The binder covered a patch on a glutaredoxin family protein from Bacillaceae, made up mainly of loops, with parts of neighbouring helices and a strand. The binder was a nanobody of 122 residues. All structures were modelled, and every effect on binding is a prediction drawn from them rather than a measurement.

Target sequence: MNYILYTIDGCSKCHMARKHLLEENIPFLEINILKNPSAAIQLKKKMKEIIAPVLVSDDRIIVGSDILLMKGEIR

Starting nanobody: QVQLQESGGGLVQPGGSLTLSCAASGYTSDINSYGWFRQAPGKENEGVAAIYTFLGDTTYADSVKGRFTISRDNAKDTVYLRMNSLKPEDTAIYYCASSDSFGMRRPFYDYWGQGTQVTVSS

The predicted pose of the binder on its target:
Amino acid sequence: MNYILYTIDGCSKCHMARKHLLEENIPFLEINILKNPSAAIQLKKKMKEIIAPVLVSDDRIIVGSDILLMKGEIR
Amino acid sequence: QVQLQESGGGLVQPGGSLTLSCAASGYTSDINSYGWFRQAPGKENEGVAAIYTFLGDTTYADSVKGRFTISRDNAKDTVYLRMNSLKPEDTAIYYCASSDSFGMRRPFYDYWGQGTQVTVSS
């Protein structure tokens, strides 16, 4: 599992995405791009914009409210 | 709870310059990004530029990069779009928008102005 959730402080859409991923038991690492300027630069290079929330893995990029459509494996 | 009002649109010749303004009022402390969007006749609404309030960084559409500059007055809740080297294809209604998230994509923006017309013609 290698999902990274890029977020910012004070972002309601970021909070909803985080909450959903936790509820679905989808593992992720969170990077707050306001606290990590190098991550913001890398994200801008990858996406051509600074964007949050966005969930990124090696083979998937899921943007904004589309994160809320993800389903995890339920044990 | 955010109101946005654009101004500064008008008619300008190709190669000319124009500066748009966007005055924000209401709960402006919740704003994490401002964006300028435009819609030309027969085209989809597209993001032009965005400025991220806490980060201070900016993003531009490829079609305007190097010609347009988005900026923000820290003492006022006002955002500007300075447009240089204007082309006929820049003709559109320009909208200011605000969000509590980051991005240049229309669904990320919660509050919108009424738009101001920019026309680039000989």

Residues are numbered sequentially along each chain, not by an antibody scheme. Each candidate was built on, and compared with, the best design so far, called the current lead. The starting nanobody had no reliable modelled position on the target.

## Candidate 1

The first edit changed the binder's asparagine 32 to isoleucine in CDR1, where no contacts could yet be assigned. It probably left the nanobody binding less tightly, according to the model, and was dropped. The complex remained too uncertain to show why.

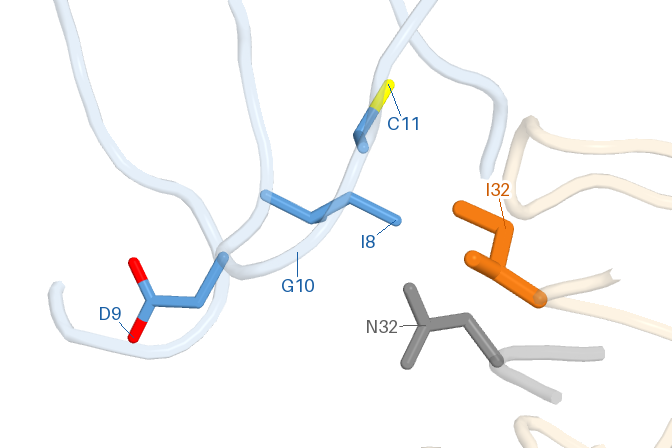
Asparagine 32 to isoleucine near target Ile8 to Cys11, with the old side chain gray, the new one orange and target residues blue. These views use one predicted model apiece and draw its polar contacts as dashes; the description keeps to bonds found in a majority of the models.

## Candidate 2

Aspartate 110 to tyrosine altered a CDR3 residue whose partners were likewise unknown. The model suggested lower affinity than before. Exchanging a negative charge for an aromatic ring produced no settled complex, and aspartate stayed.

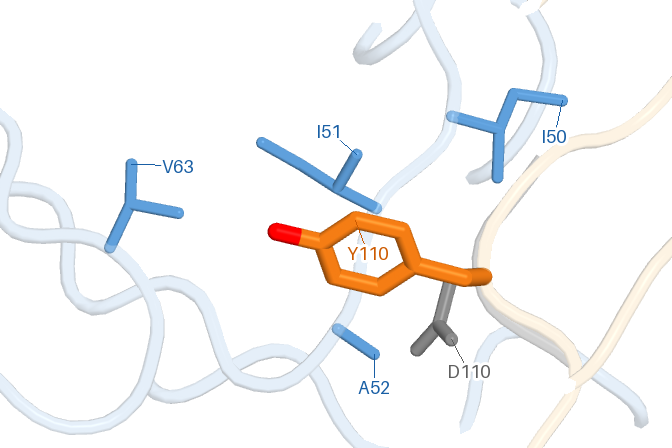
Aspartate 110 to tyrosine near target Ile50, Ile51, Ala52 and Val63, with the old binder overlaid on the new pose.

## Candidate 3

Threonine 59 to arginine placed a long, positive side chain in CDR2, again at a site without defined contacts. The target was predicted to find this nanobody a looser partner. No dependable pose emerged to explain the result, and the edit was discarded.

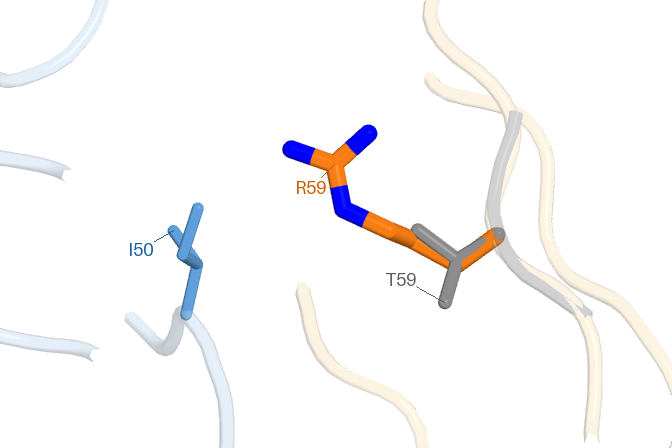
Threonine 59 to arginine near target Ile50, with the old binder overlaid on the new pose.

## Candidate 4

Methionine 104 to asparagine made a still unplaced CDR3 residue shorter and more polar. The predicted direction of binding was downward. The nanobody's placement stayed unresolved, and the starting design remained the current lead.

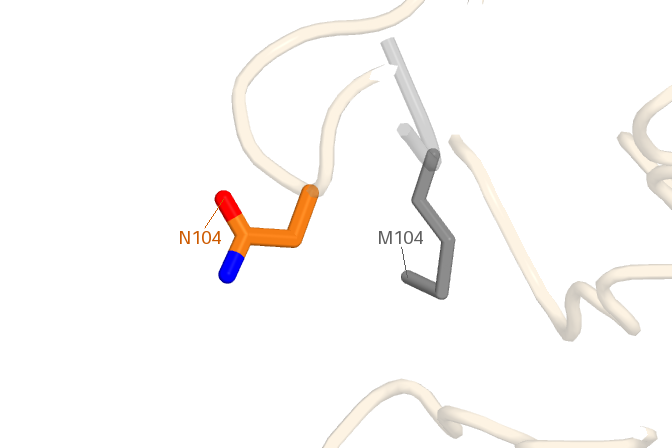
Methionine 104 to asparagine, with the old binder overlaid on the new pose and no target residue close enough to draw.

## Candidate 5

Proline 107 to glutamate replaced a rigid CDR3 residue with no established partner. Predicted binding went up, and this candidate became the current lead. The nanobody now took a defined position, although Glu107 only grazed target Lys13. Removing proline may have freed the loop to fit, perhaps helped by attraction to the lysine.

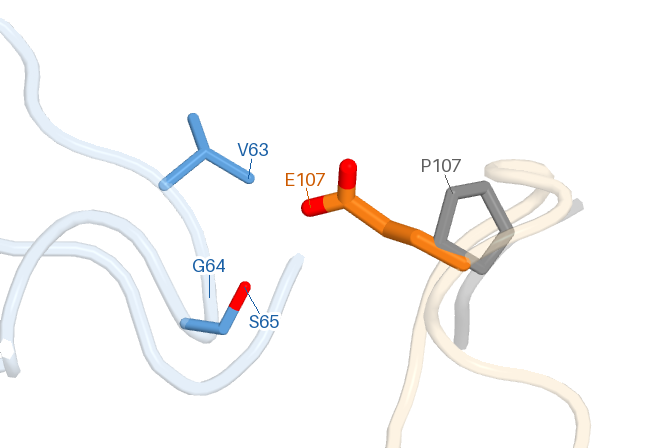
Proline 107 to glutamate near target Val63, Gly64 and Ser65.

## Candidate 6

Aspartate 57 to serine in CDR2 was combined with methionine 104 to leucine. Asp57 had formed a salt bridge with target Lys44, and the Met104 backbone had hydrogen-bonded to target Glu49. The pair sharply reduced predicted binding and was rejected. The pose became unreliable, plausibly through loss of the salt bridge, though neither edit was tested alone.

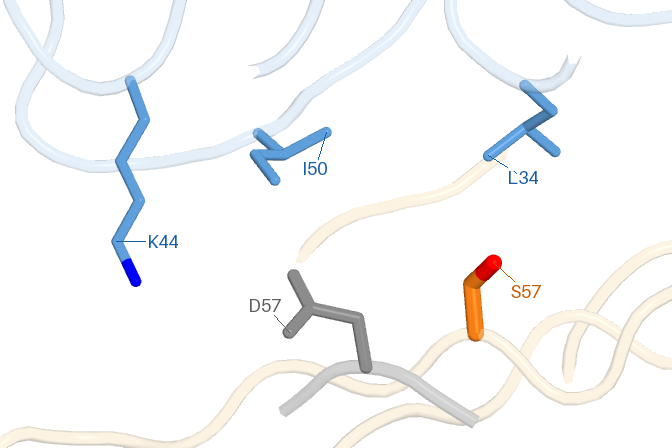
Aspartate 57 to serine near target Leu34, Lys44 and Ile50.

## Candidate 7

Tyrosine 52 to tryptophan in CDR2 accompanied arginine 105 to tryptophan in CDR3. Tyr52 had hydrogen-bonded to the backbone of target Ile50, while Arg105 lay against target Val63. The modelled nanobody bound far less tightly, and both edits were dropped. It had no stable placement, perhaps because the bulky rings could not both be accommodated.

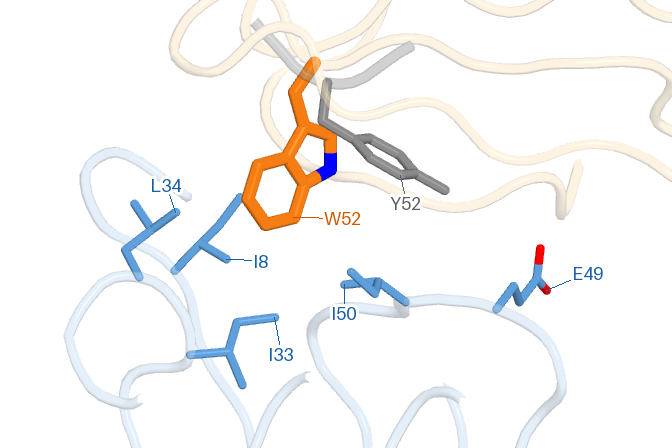
Tyrosine 52 to tryptophan near target Ile8, Ile33, Leu34, Glu49 and Ile50.

## Candidate 8

Tyrosine 52 to tryptophan was then made alone, at the residue bonded to the target's Ile50 backbone. The model suggested lower affinity, so tyrosine stayed. The pose was again uncertain, probably because tryptophan is larger and lacks the hydroxyl. The steeper fall in the preceding candidate implied that Trp105 had added harm.

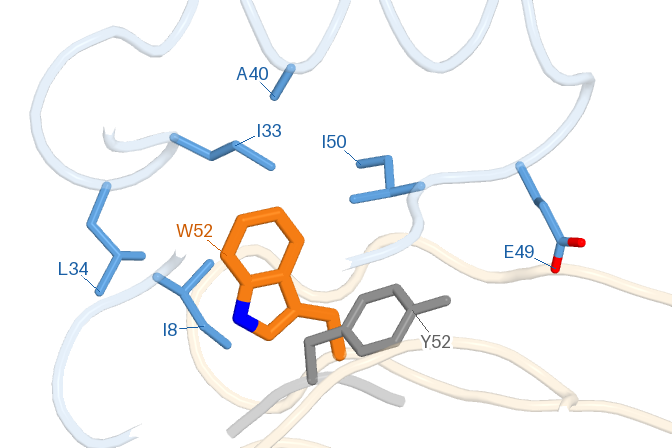
Tyrosine 52 to tryptophan near target Ile8, Ile33, Leu34, Ala40, Glu49 and Ile50.

## Candidate 9

Glycine 103 to asparagine added a side chain where CDR3 brushed target Glu49, Ile50 and Ile51. The target was expected to find this a much looser partner, and the edit was rejected. The complex lost definition, suggesting too little room for asparagine so near the target.

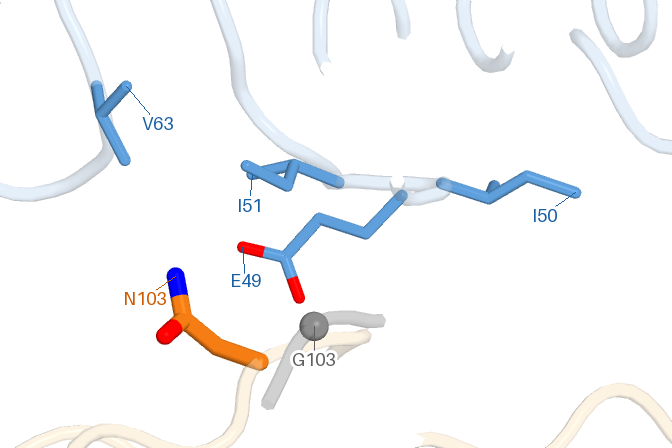
Glycine 103 to asparagine near target Glu49, Ile50, Ile51 and Val63.

## Candidate 10

Serine 101 to phenylalanine enlarged a CDR3 residue in light contact with target Ile8, Cys11, Lys13, Ala52 and Pro53. Predicted binding moved steeply downward, and serine was retained. No credible pose survived; the serine probably occupied a recess too tight for a ring.

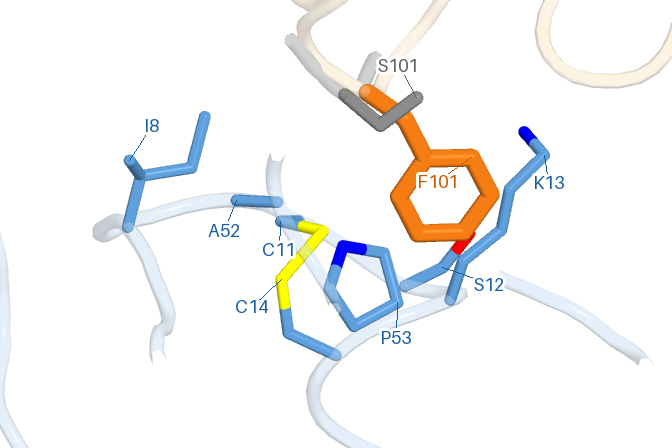
Serine 101 to phenylalanine near target Ile8, Cys11 to Cys14, Ala52 and Pro53, with the variant overlaid on the earlier pose.

## Candidate 11

Aspartate 100 to leucine changed a CDR3 residue that rested on target Cys11, hydrogen-bonded to the side chain and backbone of Ser12, and formed a salt bridge with Lys13. Predicted binding went far down, and the edit was discarded. The nanobody could no longer be placed reliably. Leucine, though similar in shape, offers neither charge nor side-chain hydrogen bonds, which likely explained the loss.

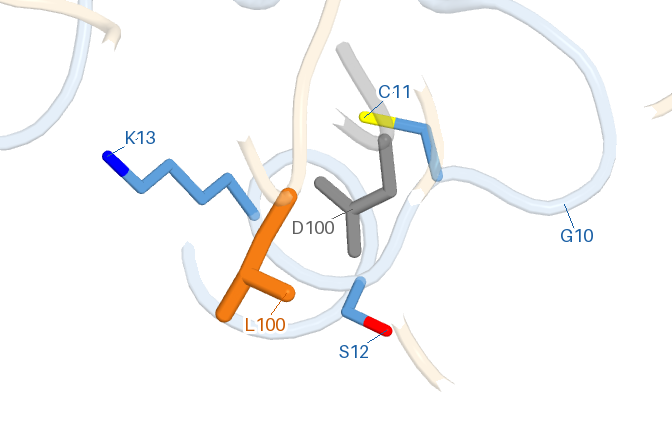
Aspartate 100 to leucine near target Gly10, Cys11, Ser12 and Lys13.

## Candidate 12

Arginine 105 to serine shortened the side chain lying against target Val63. This left predicted binding essentially as it was, and the current lead stood. Ser105 made no persistent contact, so the arginine's packing apparently contributed little in this design.

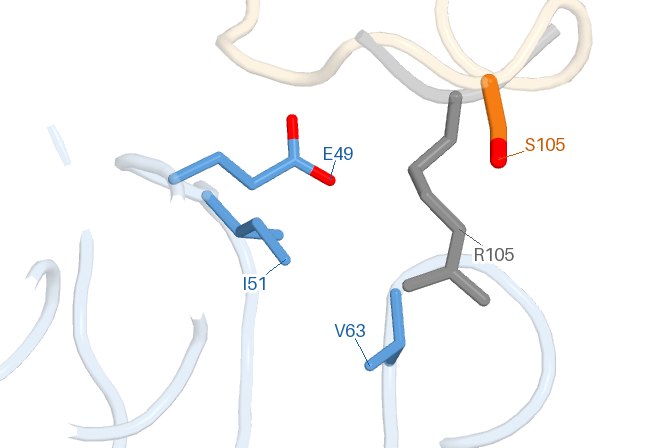
Arginine 105 to serine near target Glu49, Ile51 and Val63.

## Candidate 13

Phenylalanine 54 to serine removed a CDR2 ring that rested on target Leu34. The modelled nanobody bound more tightly and became the current lead. Ser54 still met Leu34, while binder Tyr52 gained packing against target Ile50, and binder Phe102 against target Ala52. The smaller residue may have let both loops settle closer.

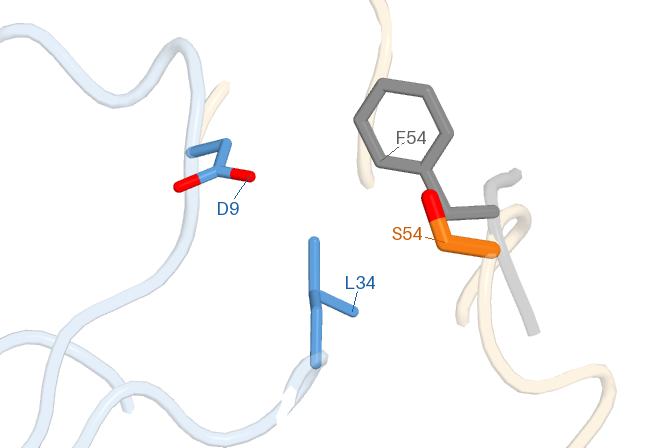
Phenylalanine 54 to serine near target Asp9 and Leu34.

## Candidate 14

Methionine 104 to proline altered the residue whose backbone hydrogen-bonded to target Glu49. The model suggested lower affinity, and methionine stayed. Pro104 packed against Glu49 instead, and binder Leu55 reached target Ile50, but Glu49 lost its packing with binder Thr59 and its salt bridge with binder Arg105. In this setting, those losses apparently outweighed the gains.

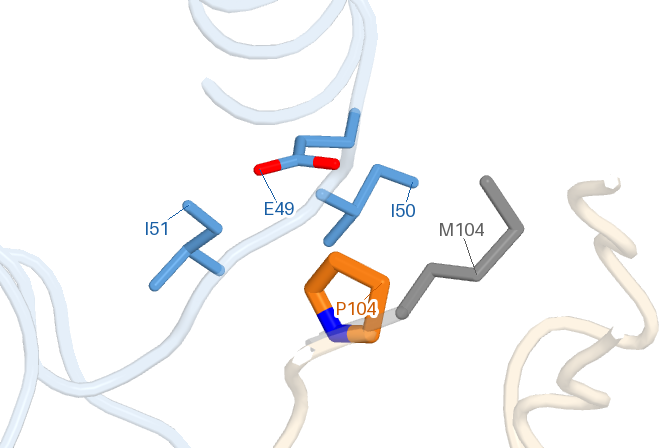
Methionine 104 to proline near target Glu49, Ile50 and Ile51.

## Candidate 15

Serine 29 to aspartate added a charge at a CDR1 position with no lasting target contact. The target was predicted to find the nanobody a practically unchanged partner, and the edit was not kept. Asp29 also engaged nothing, presumably lying outside the interface.

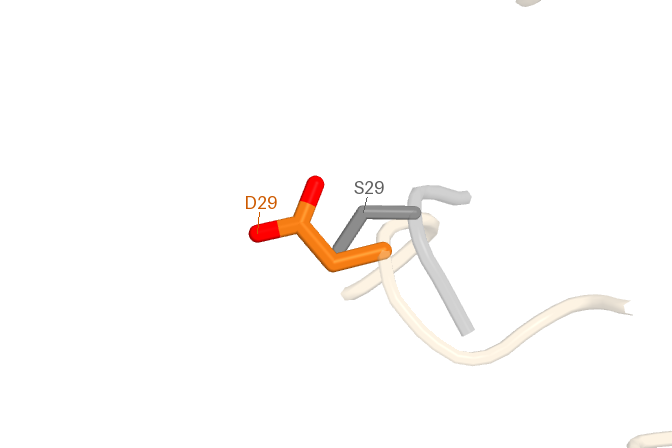
Serine 29 to aspartate, with no target residue close enough to draw.

## Candidate 16

Threonine 53 to valine in CDR2 came with glycine 103 to serine. Thr53 had no regular partner, whereas Gly103 skimmed target Glu49, Ile50 and Ile51. The predicted direction was upward, and both edits entered the current lead. Val53 stayed clear of the target, Ser103 grazed Glu49 and Ile50, and binder Phe102 lost its packing against target Ala52. These contacts did not explain the gain, and neither edit could be credited alone.

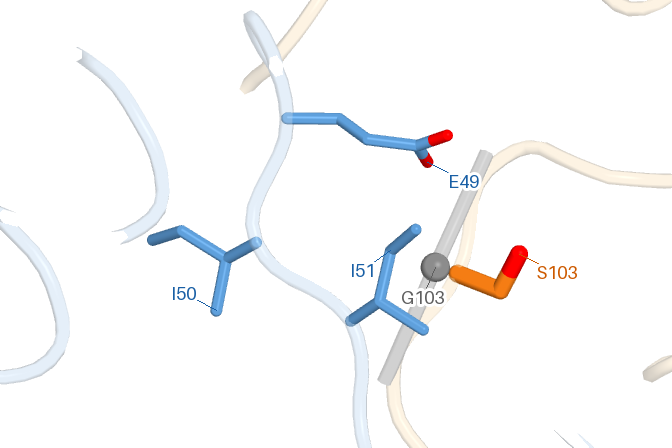
Glycine 103 to serine near target Glu49, Ile50 and Ile51.

## Candidate 17

Methionine 104 to proline was made again, now beside Ser103, with the methionine backbone still bonded to target Glu49. Predicted binding went up, giving a new current lead. Pro104 packed against both Glu49 and Ile51, although binder Thr58 lost a backbone hydrogen bond to target Lys44 and binder Phe102 lost its packing against target Ile50. The Arg105 salt bridge was present this time. The intervening edits may have positioned the loop to suit proline.

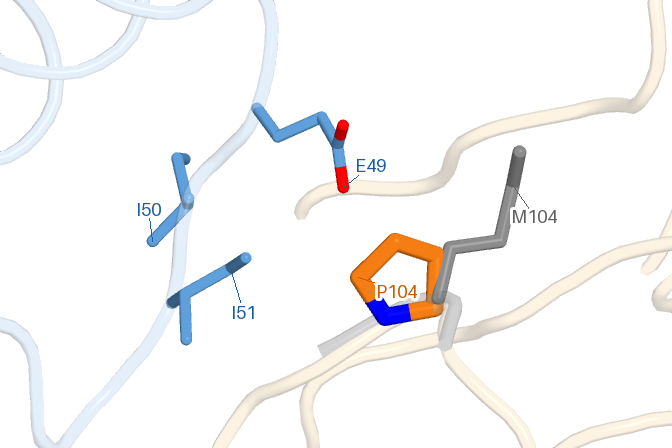
Methionine 104 to proline, in the design carrying Ser103, near target Glu49, Ile50 and Ile51.

## Candidate 18

Tyrosine 52 to glutamate replaced the residue that both packed against target Ile50 and hydrogen-bonded to its backbone. This greatly reduced predicted binding and was rejected. Glu52 scarcely reached Ile50. Binder Leu55 gained contact with target Leu34, and binder Phe102 shifted from target Ile51 to Ile50. As with tryptophan, the substitute apparently could not reproduce tyrosine's pairing of ring and hydroxyl.

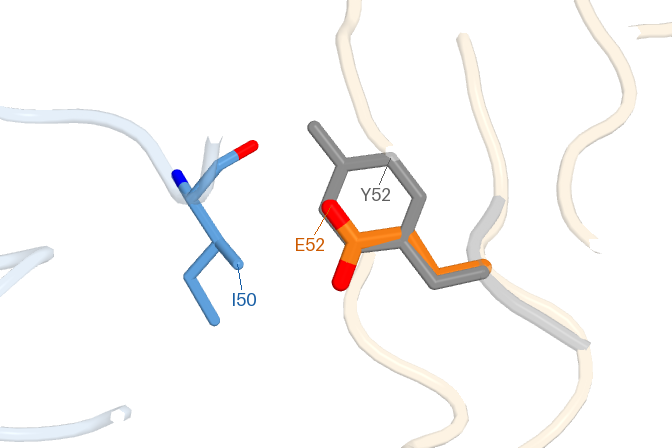
Tyrosine 52 to glutamate near target Ile50.

## Candidate 19

Phenylalanine 108 to aspartate changed a CDR3 residue that covered target Ile51, Val63 and Gly64 and hydrogen-bonded through its backbone to Lys13. The modelled nanobody bound far less tightly, so phenylalanine stayed. The pose became unreliable, probably because a short, charged side chain could not cover this nonpolar patch.

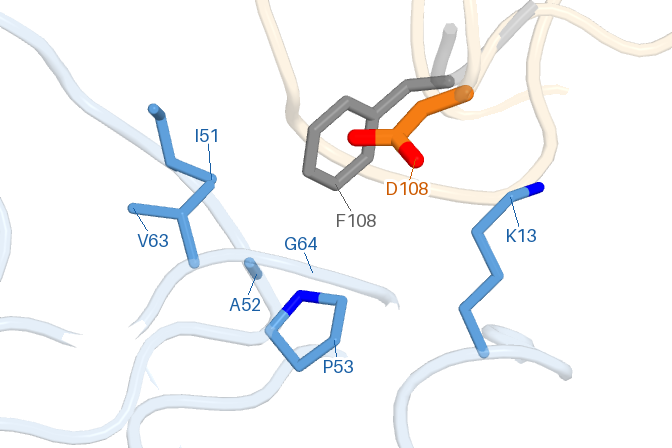
Phenylalanine 108 to aspartate near target Lys13, Ile51 to Pro53, Val63 and Gly64, with the variant overlaid on the earlier pose.

## The design and its interface

Candidate 17 was the best overall, carrying Val53, Ser54, Ser103, Pro104 and Glu107. Its predicted binding was far better than that of the starting nanobody, and its interface was modelled with confidence.

Final nanobody: QVQLQESGGGLVQPGGSLTLSCAASGYTSDINSYGWFRQAPGKENEGVAAIYVSLGDTTYADSVKGRFTISRDNAKDTVYLRMNSLKPEDTAIYYCASSDSFSPRREFYDYWGQGTQVTVSS

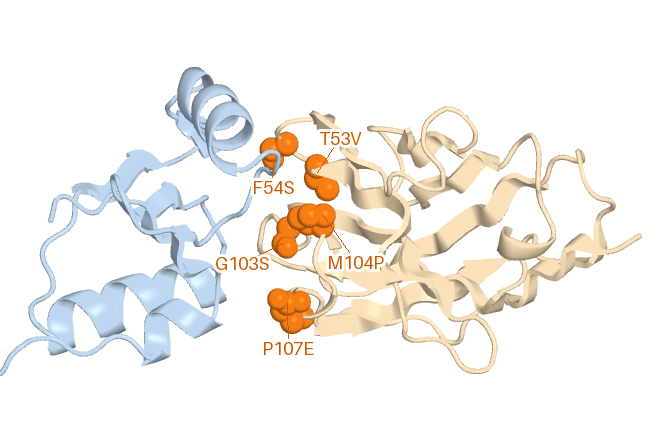
The final complex, with the target pale blue, the binder pale orange and side chains that differ from the start as orange spheres.

The predictions favoured aromatic binder residues over the target's nonpolar surface: Tyr52 on Ile50, and Phe108 on Ile51, Val63 and Gly64. Binder Phe102, never edited, lay against target Ile8, Ile33, Leu34 and Ile51 and bonded backbone to backbone with Ala52. Around this core, charges were complementary. Binder Asp100 and Asp110 paired with target Lys13, Asp57 with Lys44, and Arg105 with Glu49, while binder Asn32 hydrogen-bonded to the target's Asp9 backbone.

The models also favoured small residues at binder positions 54, 101 and 103, glutamate over proline at 107, and proline at 104 only once Val53 and Ser103 were present. They argued against adding bulk at the tight positions, removing the charge of Asp100, or putting acids in place of the rings at 52 and 108.